# Side-chain replacements in a minibinder against a Streptomyces XRE family regulator

The surface covered by the binder was largely helical, a stretch of leucines and other nonpolar side chains bordered by arginines. It belongs to an XRE family transcriptional regulator from Streptomyces, possibly to a single domain of it.

Target sequence: MERRLDGTIGWLLLTLAVVLHRTMAGAAARERLQQRRNTALRAARRRGVAVPEIATRLGLSEGWVRQVLNGKRPPPVEEVA

Starting binder, 69 residues: NPFAHYSPAQKREALAELQEDEAELLDILAILEDVLKITSDFGIRRAARELMRRTKKVLREVRRLQRMI

Structure prediction before any mutation:
């Protein structure tokens, strides 16, 4: 099913995930922000945002991104080279 | 009117989809307000406020489309 606003909302969701990812440099709310980021990434994927684009915007590997999209606990971010 | 030719069933489906879009946009706004409470980083706060502005613009368009159904 094709939805009118999928491209636009998908971009907003990916941008939200990028903002959340950057915010997590502060430790105090890290667990909650990780969960919110992962939820936004899955929603962006459902609206058609491609895995390579997600990886590029986050500065992370496609493998890391695929683990998040599959609902798995991804490796720590510092492991991305 | 982009929905003028829709059947009643198509109008109900389109409205349900727009309501889902609206709910997700409102969730984005709520999360961004939380980000602004959590961080003092100027660059992150500016990005969050800009994303809030863009999200509100899209929310207005979604609500406009709902009124046209």
């Amino acid at each position: 099913m094709e939805r009118r606003l999928d491209g636009t909302i998908g971009w907003l969701l990916l941008t939200l995930a990028v903002v959340l990812h950057r915010t997590m440099a502060g430790a105090a709310a890290r667990e909650r922000l990780q969960q919110r980021r992962n939820t936004a990434l899955r929603a962006a994927r459902r609206r058609g945002v491609a895995v390579p684009e997600i990886a590029t915007r986050l500065g992370l590997s496609e493998g890391w991104v695929r683990q998040v999209l599959n609902g798995k606990r991804p490796p720590p971010v510092e492991e991305v080279a | 009117n982009p929905f003028a030719h829709y059947s009643p069933a198509q109008k109900r489906e389109a409205l349900a989809e727009l309501q889902e879009d609206e709910a997700e946009l409102l969730d984005i706004l709520a999360i961004l307000e939380d980000v602004l409470k959590i961080t003092s980083d100027f660059g992150i706060r500016r990005a969050a406020r800009e994303l809030m502005r863009r999200t509100k613009k899209v929310l207005r368009e979604v609500r406009r489309l709902q009124r046209m159904i």

All structures and binding effects here were computed, and none is an experimental finding. Every replacement was made in the binder, whose two helices lay against the target. Each design was built on the best one so far, called the reference, and its replacements were carried forward only if it improved on that reference.

## Ile44→Leu

With Ile44→Leu, predicted affinity held. Leucine at this position in the second helix packed against target Arg22 and Thr23, just as isoleucine had, so the change of branching offered nothing evidently new.

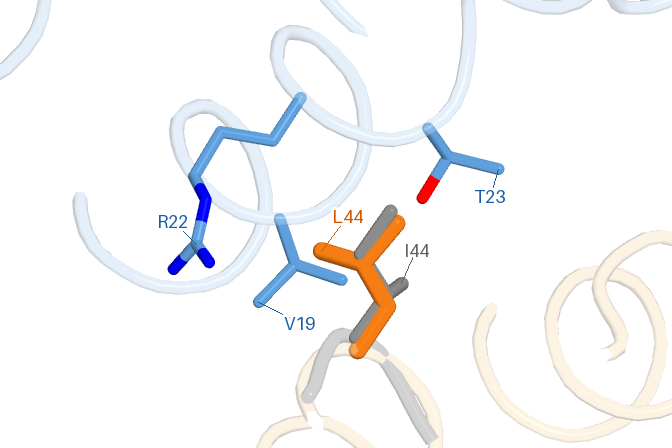
Ile44→Leu beside target Val19, Arg22 and Thr23, with the old side chain gray, the new one orange and target residues blue. The close-ups each come from a single predicted structure, whose polar contacts are dashed; the text follows the consensus of the predictions, so the two can differ.

## Asp34→Ala

When Asp34→Ala was introduced, modelled binding was essentially unchanged. The first helix lost its salt bridge to target Arg36, while binder Ile38 gained packing on target Thr23 and Leu33. The bridge may have been worth little, or the new packing may have offset it.

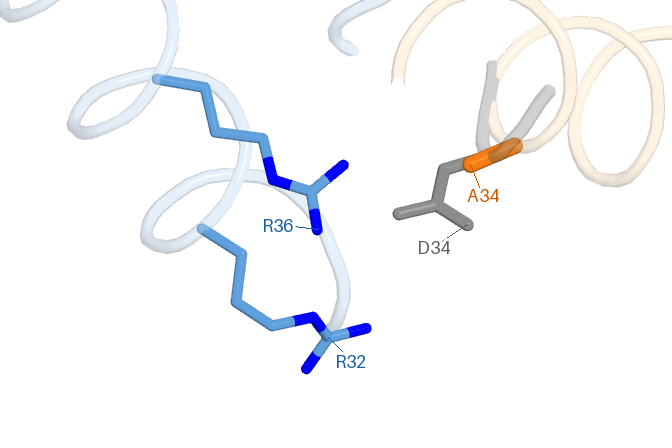
Asp34→Ala near target Arg32 and Arg36.

## Asp34→Lys

After Asp34→Lys, the predicted interface was about as stable as before. Lysine put a positive charge near target Arg36, and binder Ile38 again reached target Thr23. Tolerance of a charge reversal suggested that the original salt bridge contributed little here.

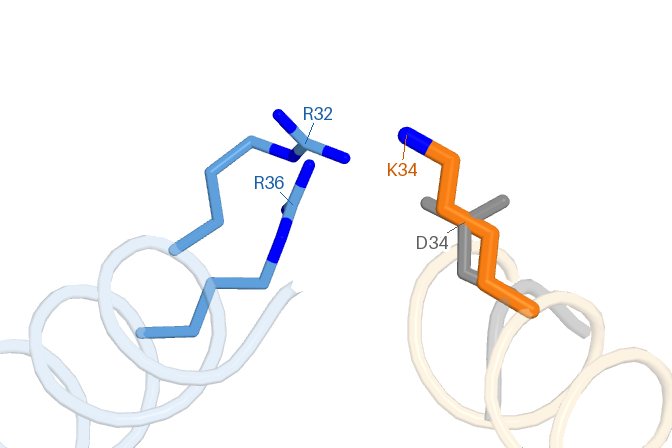
Asp34→Lys near target Arg32 and Arg36.

## Val35→Tyr

For complex formation, the computed consequence of Val35→Tyr was a gain. Valine, in the first helix, had only grazed target Val19, Leu20 and Thr23. Tyrosine packed against these and Leu33, and hydrogen-bonded to Thr23 and the Val19 backbone. Its ring probably filled unused space while its hydroxyl found polar partners. This design became the reference.

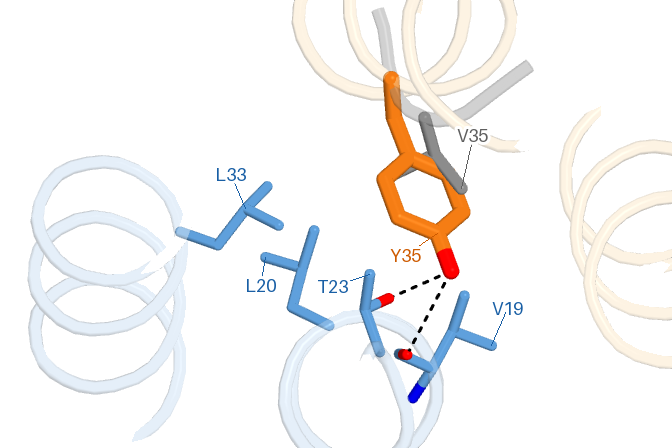
Val35→Tyr among target Val19, Leu20, Thr23 and Leu33.

## Asp34→Leu

As a result of Asp34→Leu, predicted affinity fell sharply, and the binder could not be placed reliably. Losing the bridge to target Arg36 was an incomplete explanation, since alanine and lysine had been tolerated. Leucine itself or the newly adjacent binder Tyr35 may have made the difference.

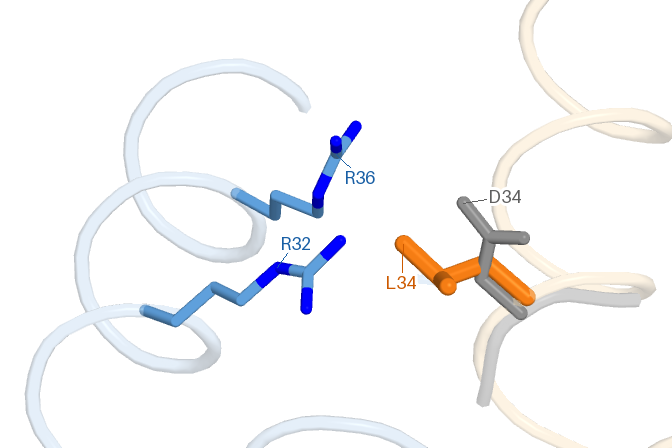
Asp34→Leu near target Arg32 and Arg36.

## Ile44→Leu with Tyr35 present

When Ile44→Leu was introduced into this reference, modelled binding improved. With Tyr35 in the binder, isoleucine had packed only on target Arg22, whereas leucine also reached Thr23. That recovered contact may explain why a previously neutral replacement now helped. The new reference carried Tyr35 and Leu44.

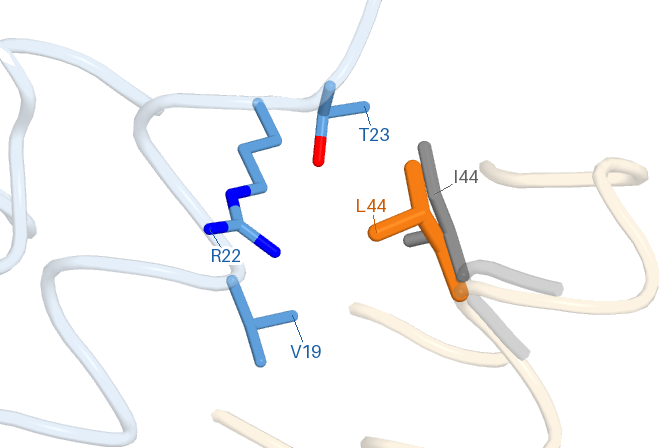
Ile44→Leu beside target Val19, Arg22 and Thr23.

## Glu24→Leu + Thr55→Phe

The predicted interface after Glu24→Leu + Thr55→Phe was far less stable, with no dependable binding geometry. Glu24, in the first helix, had packed on target Leu13 and paired with Arg47; Thr55, in the second, had only brushed target Leu12. Lost charge pairing or crowding by phenylalanine could have been responsible.

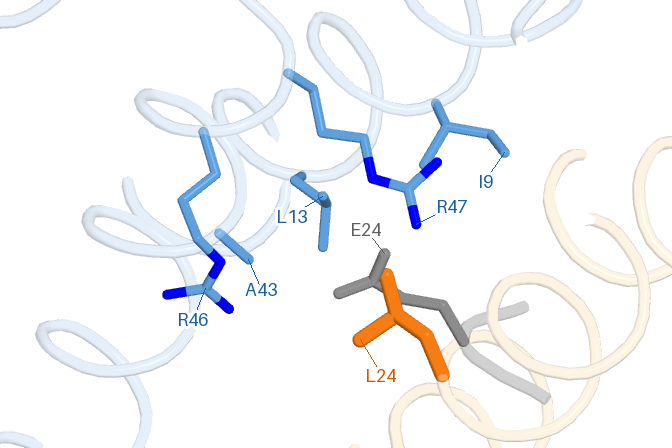
Glu24→Leu near target Leu13 and Arg47.

## Leu18→Met + Val58→Ile

Leu18→Met + Val58→Ile brought a large computed loss in complex formation. Methionine gave up a marginal touch on target Leu5 from the first helix, while isoleucine kept valine's packing on target Thr8 and Leu12 from the second. Binder Glu17 lost its backbone hydrogen bond to target Arg3. These modest changes did not explain so large a loss.

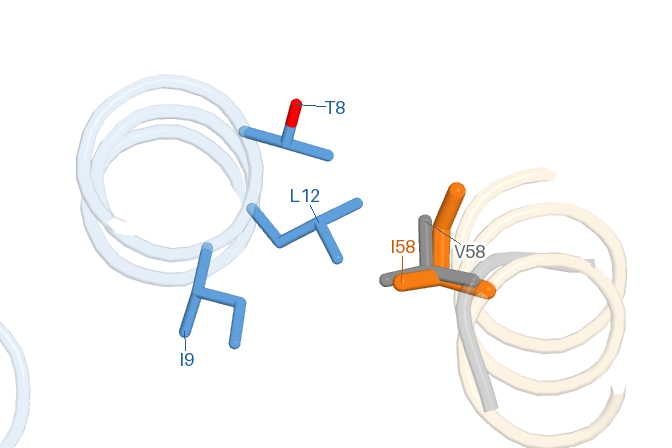
Val58→Ile beside target Thr8, Ile9 and Leu12.

## Glu24→Leu

With Glu24→Leu alone, predicted affinity dropped steeply, and no reliable complex emerged. This replacement was therefore damaging even without Phe55. Leucine could in principle pack on target Leu13 but could not pair with Arg47, which pointed to a need for the carboxylate.

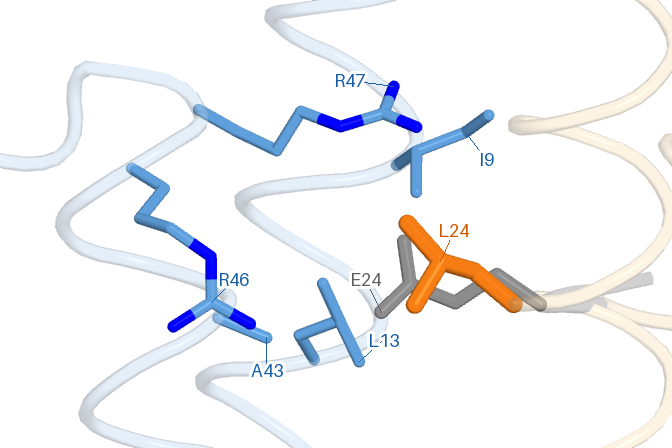
Glu24→Leu near target Ile9, Leu13 and Arg47.

## Ile28→Tyr + Leu44→Glu

When Ile28→Tyr + Leu44→Glu was introduced, modelled binding weakened greatly, leaving the binder's position uncertain. Ile28, in the first helix, had rested on target Leu13 and Leu16, and Leu44 on target Arg22 and Thr23. Tyrosine may have been too bulky or glutamate costly to bury; their effects were not separated.

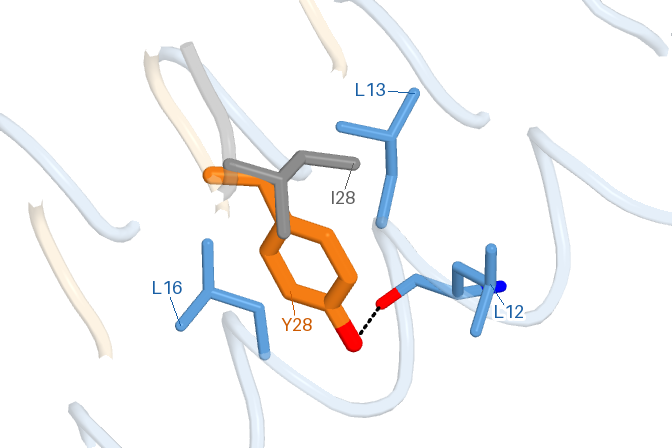
Ile28→Tyr against target Leu12, Leu13 and Leu16.

## Glu20→Asp + Leu51→Val

After Glu20→Asp + Leu51→Val, the predicted interface was much less stable and had no trustworthy arrangement. Glu20, in the first helix, had bridged to target Arg3, and Leu51, in the second, had covered target Leu12, Thr15 and Leu16. Both new side chains were shorter, so either might have failed to reach its partners.

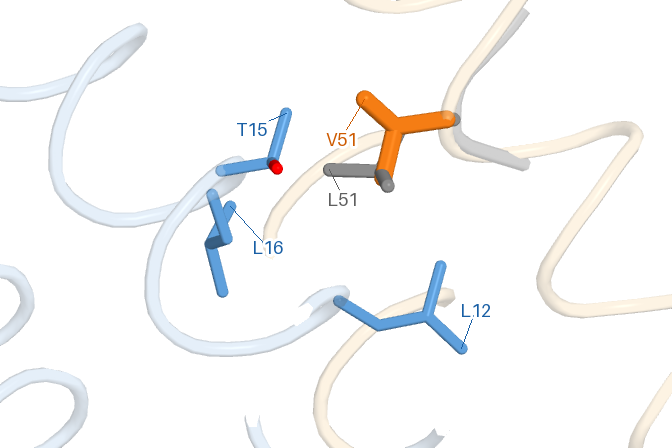
Leu51→Val beside target Leu12, Thr15 and Leu16.

## Leu44→Met

The computed consequence of Leu44→Met was a large loss in complex formation. Methionine packed on target Val19 instead of Arg22 and Thr23, and binder Glu17 lost its backbone hydrogen bond to target Arg3. The flexible side chain apparently settled into a less useful position.

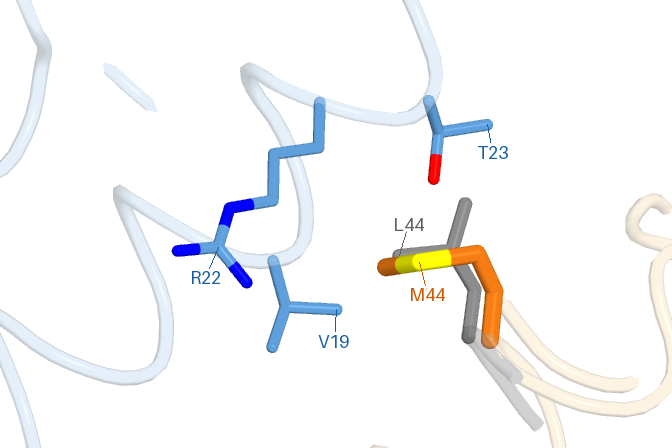
Leu44→Met beside target Val19, Arg22 and Thr23.

## Phe3→Leu + Ile31→Leu

As a result of Phe3→Leu + Ile31→Leu, predicted affinity decreased sharply, and no convincing complex was obtained. Phe3, in a loop, had only skimmed target Arg4, whereas Ile31, in the first helix, had packed on target Leu16, Leu20 and Arg36. Altered branching there might have spoiled the fit, but Phe3 could also have supported the binder's fold.

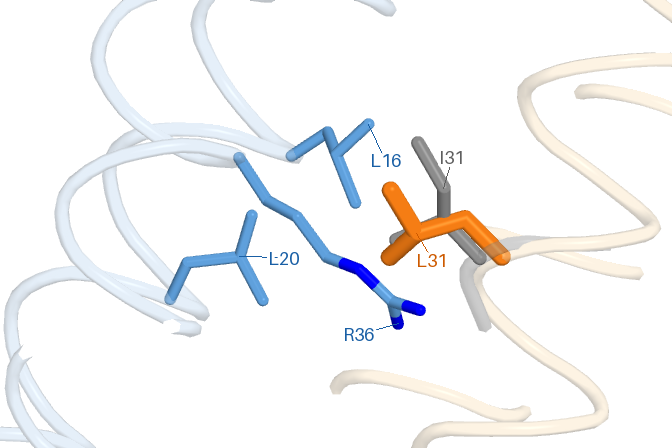
Ile31→Leu among target Leu16, Leu20 and Arg36.

## Tyr6→Val + Leu44→Phe

When Tyr6→Val + Leu44→Phe was introduced, modelled binding was much weaker. Valine lost the loop tyrosine's faint contact with target Arg4, and phenylalanine kept leucine's partners, target Arg22 and Thr23. The contacts did not account for the outcome.

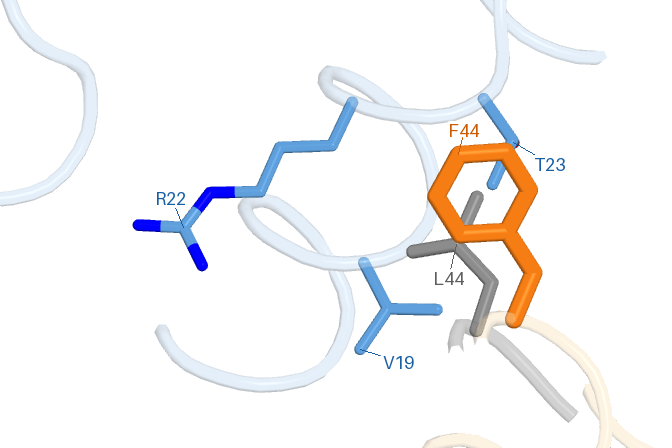
Leu44→Phe beside target Val19, Arg22 and Thr23.

## Ile31→Thr

After Ile31→Thr, the predicted interface was less stable. Threonine still touched target Leu16, Leu20 and Arg36 and added a hydrogen bond to Arg36, but binder Leu44 lost target Thr23. The new bond probably could not repay having a smaller, more polar side chain against the leucines.

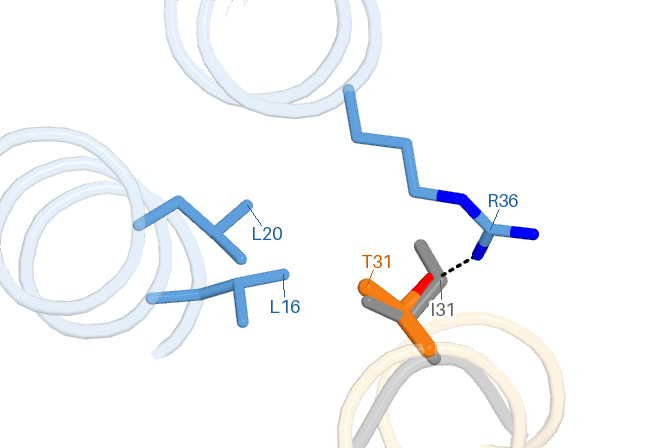
Ile31→Thr among target Leu16, Leu20 and Arg36.

## Pro2→Tyr

Pro2→Tyr made no appreciable difference to computed complex formation. The loop proline had scarcely met target Arg4, and tyrosine found no lasting partner. Binder Glu17 again lost its backbone hydrogen bond to target Arg3, suggesting that this loss alone did not explain the earlier declines.

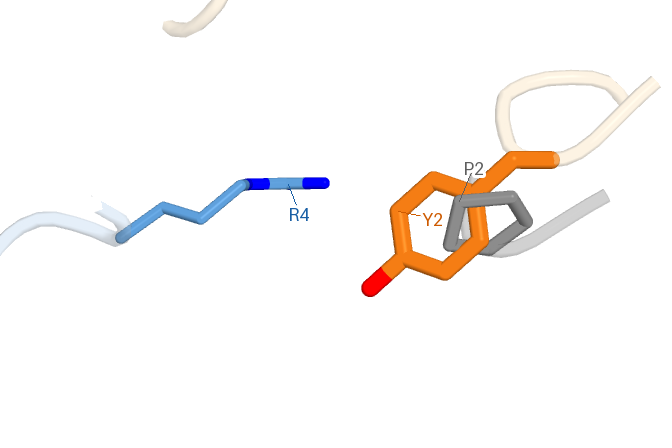
Pro2→Tyr near target Arg4.

## Glu24→Arg + Arg67→Gly

With Glu24→Arg + Arg67→Gly, predicted affinity fell greatly. Arg24 lost glutamate's salt bridge and packing, only grazing target Ile9 and Arg47. Binder Tyr35 and Ile38 lost target Leu33, although binder Ile28 gained target Leu12. Position 67 had no steady contact before or after. The result fitted a need for acid at position 24, though glycine could also have loosened the second helix.

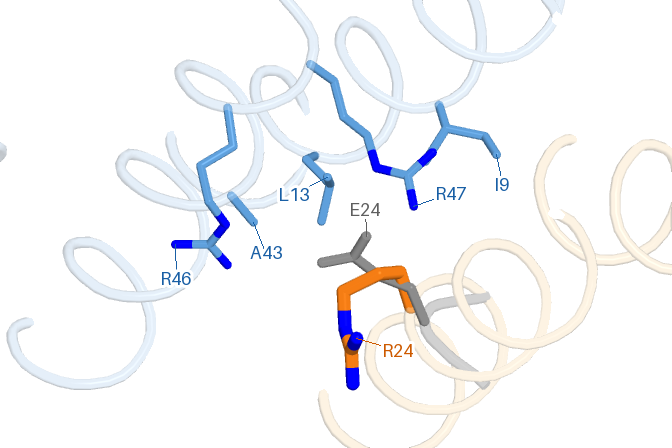
Glu24→Arg near target Ile9, Leu13 and Arg47.

## Leu32→Phe

When Leu32→Phe was introduced, modelled binding weakened severely, and the binder had no well-defined placement. Leucine, in the first helix, had packed on target Leu16, as had binder Ile28, Ile31 and Leu51. This closely packed region probably lacked room for a rigid ring.

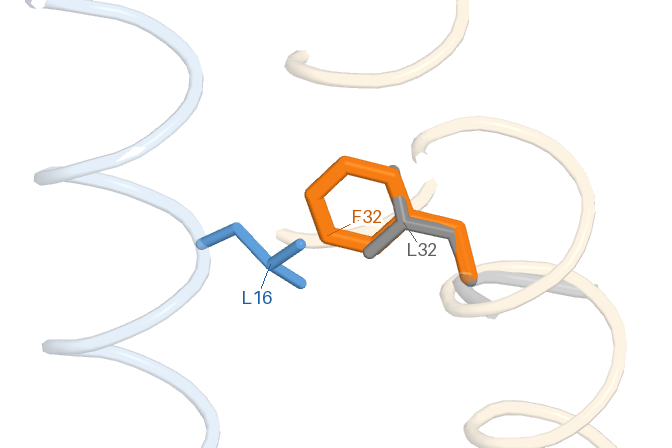
Leu32→Phe beside target Leu16.

## Glu17→Trp + Leu44→Gln

After Glu17→Trp + Leu44→Gln, the predicted interface was more stable. Tryptophan, in the first helix, lacked glutamate's backbone hydrogen bond to target Arg3 but kept packing on it and also reached Met1. Glutamine retained target Thr23 and gave up Arg22. The broad indole ring may have added useful packing, but neither replacement was tested alone. Both were kept.

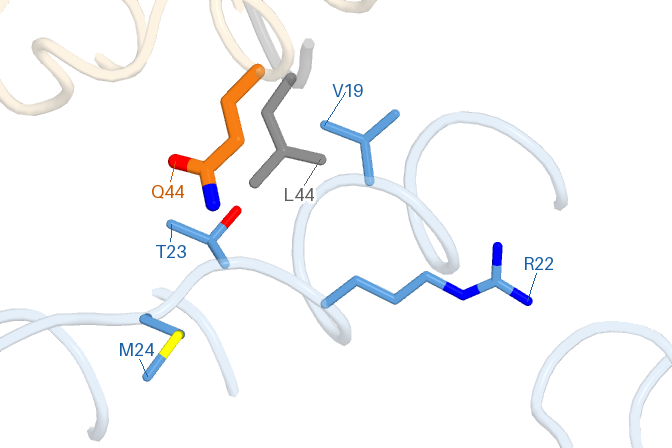
Leu44→Gln near target Val19, Arg22, Thr23 and Met24.

## The resulting binder and its target

The best design overall carried Glu17→Trp + Val35→Tyr + Leu44→Gln. It was predicted to bind far better than the starting binder, with a confidently modelled interface.

Final sequence: NPFAHYSPAQKREALAWLQEDEAELLDILAILEDYLKITSDFGQRRAARELMRRTKKVLREVRRLQRMI

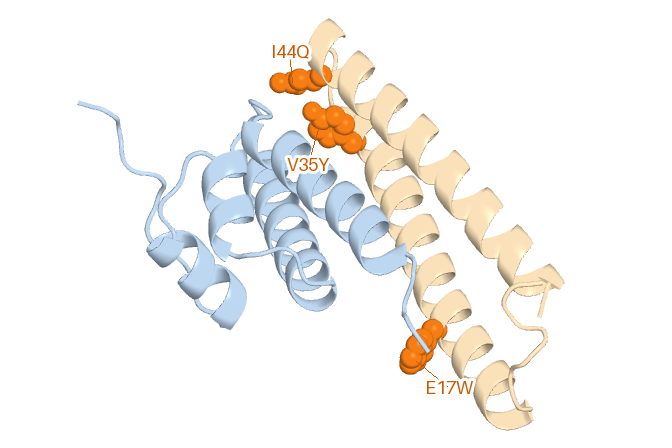
The whole final complex, with the target pale blue, the binder pale orange and side chains that differ from the start as orange spheres.

The predictions favored an aliphatic center, with binder Ile28, Ile31, Leu32 and Leu51 around target Leu16. Binder Leu25, Val58 and Val62 extended this nonpolar face toward target Ile9, Leu12 and Leu5. Extra bulk was rewarded at position 35, where tyrosine supplied both packing and hydrogen bonds beside target Val19 and Thr23.

Among the charged positions, the predictions most clearly favored binder Glu24 opposite target Arg47. Binder Glu20 and Asp21 also paired with target arginines, although their separate worth was not established. Tryptophan at position 17 and glutamine at 44 were favored as a pair, and the value of leucine at 44 depended on the surrounding sequence.

The predictions argued against removing the acid at position 24, placing phenylalanine at 32 or threonine at 31 and, with Tyr35 present, placing leucine at 34 or methionine at 44. They favored filling underused space at the rim while preserving the close fit of the center.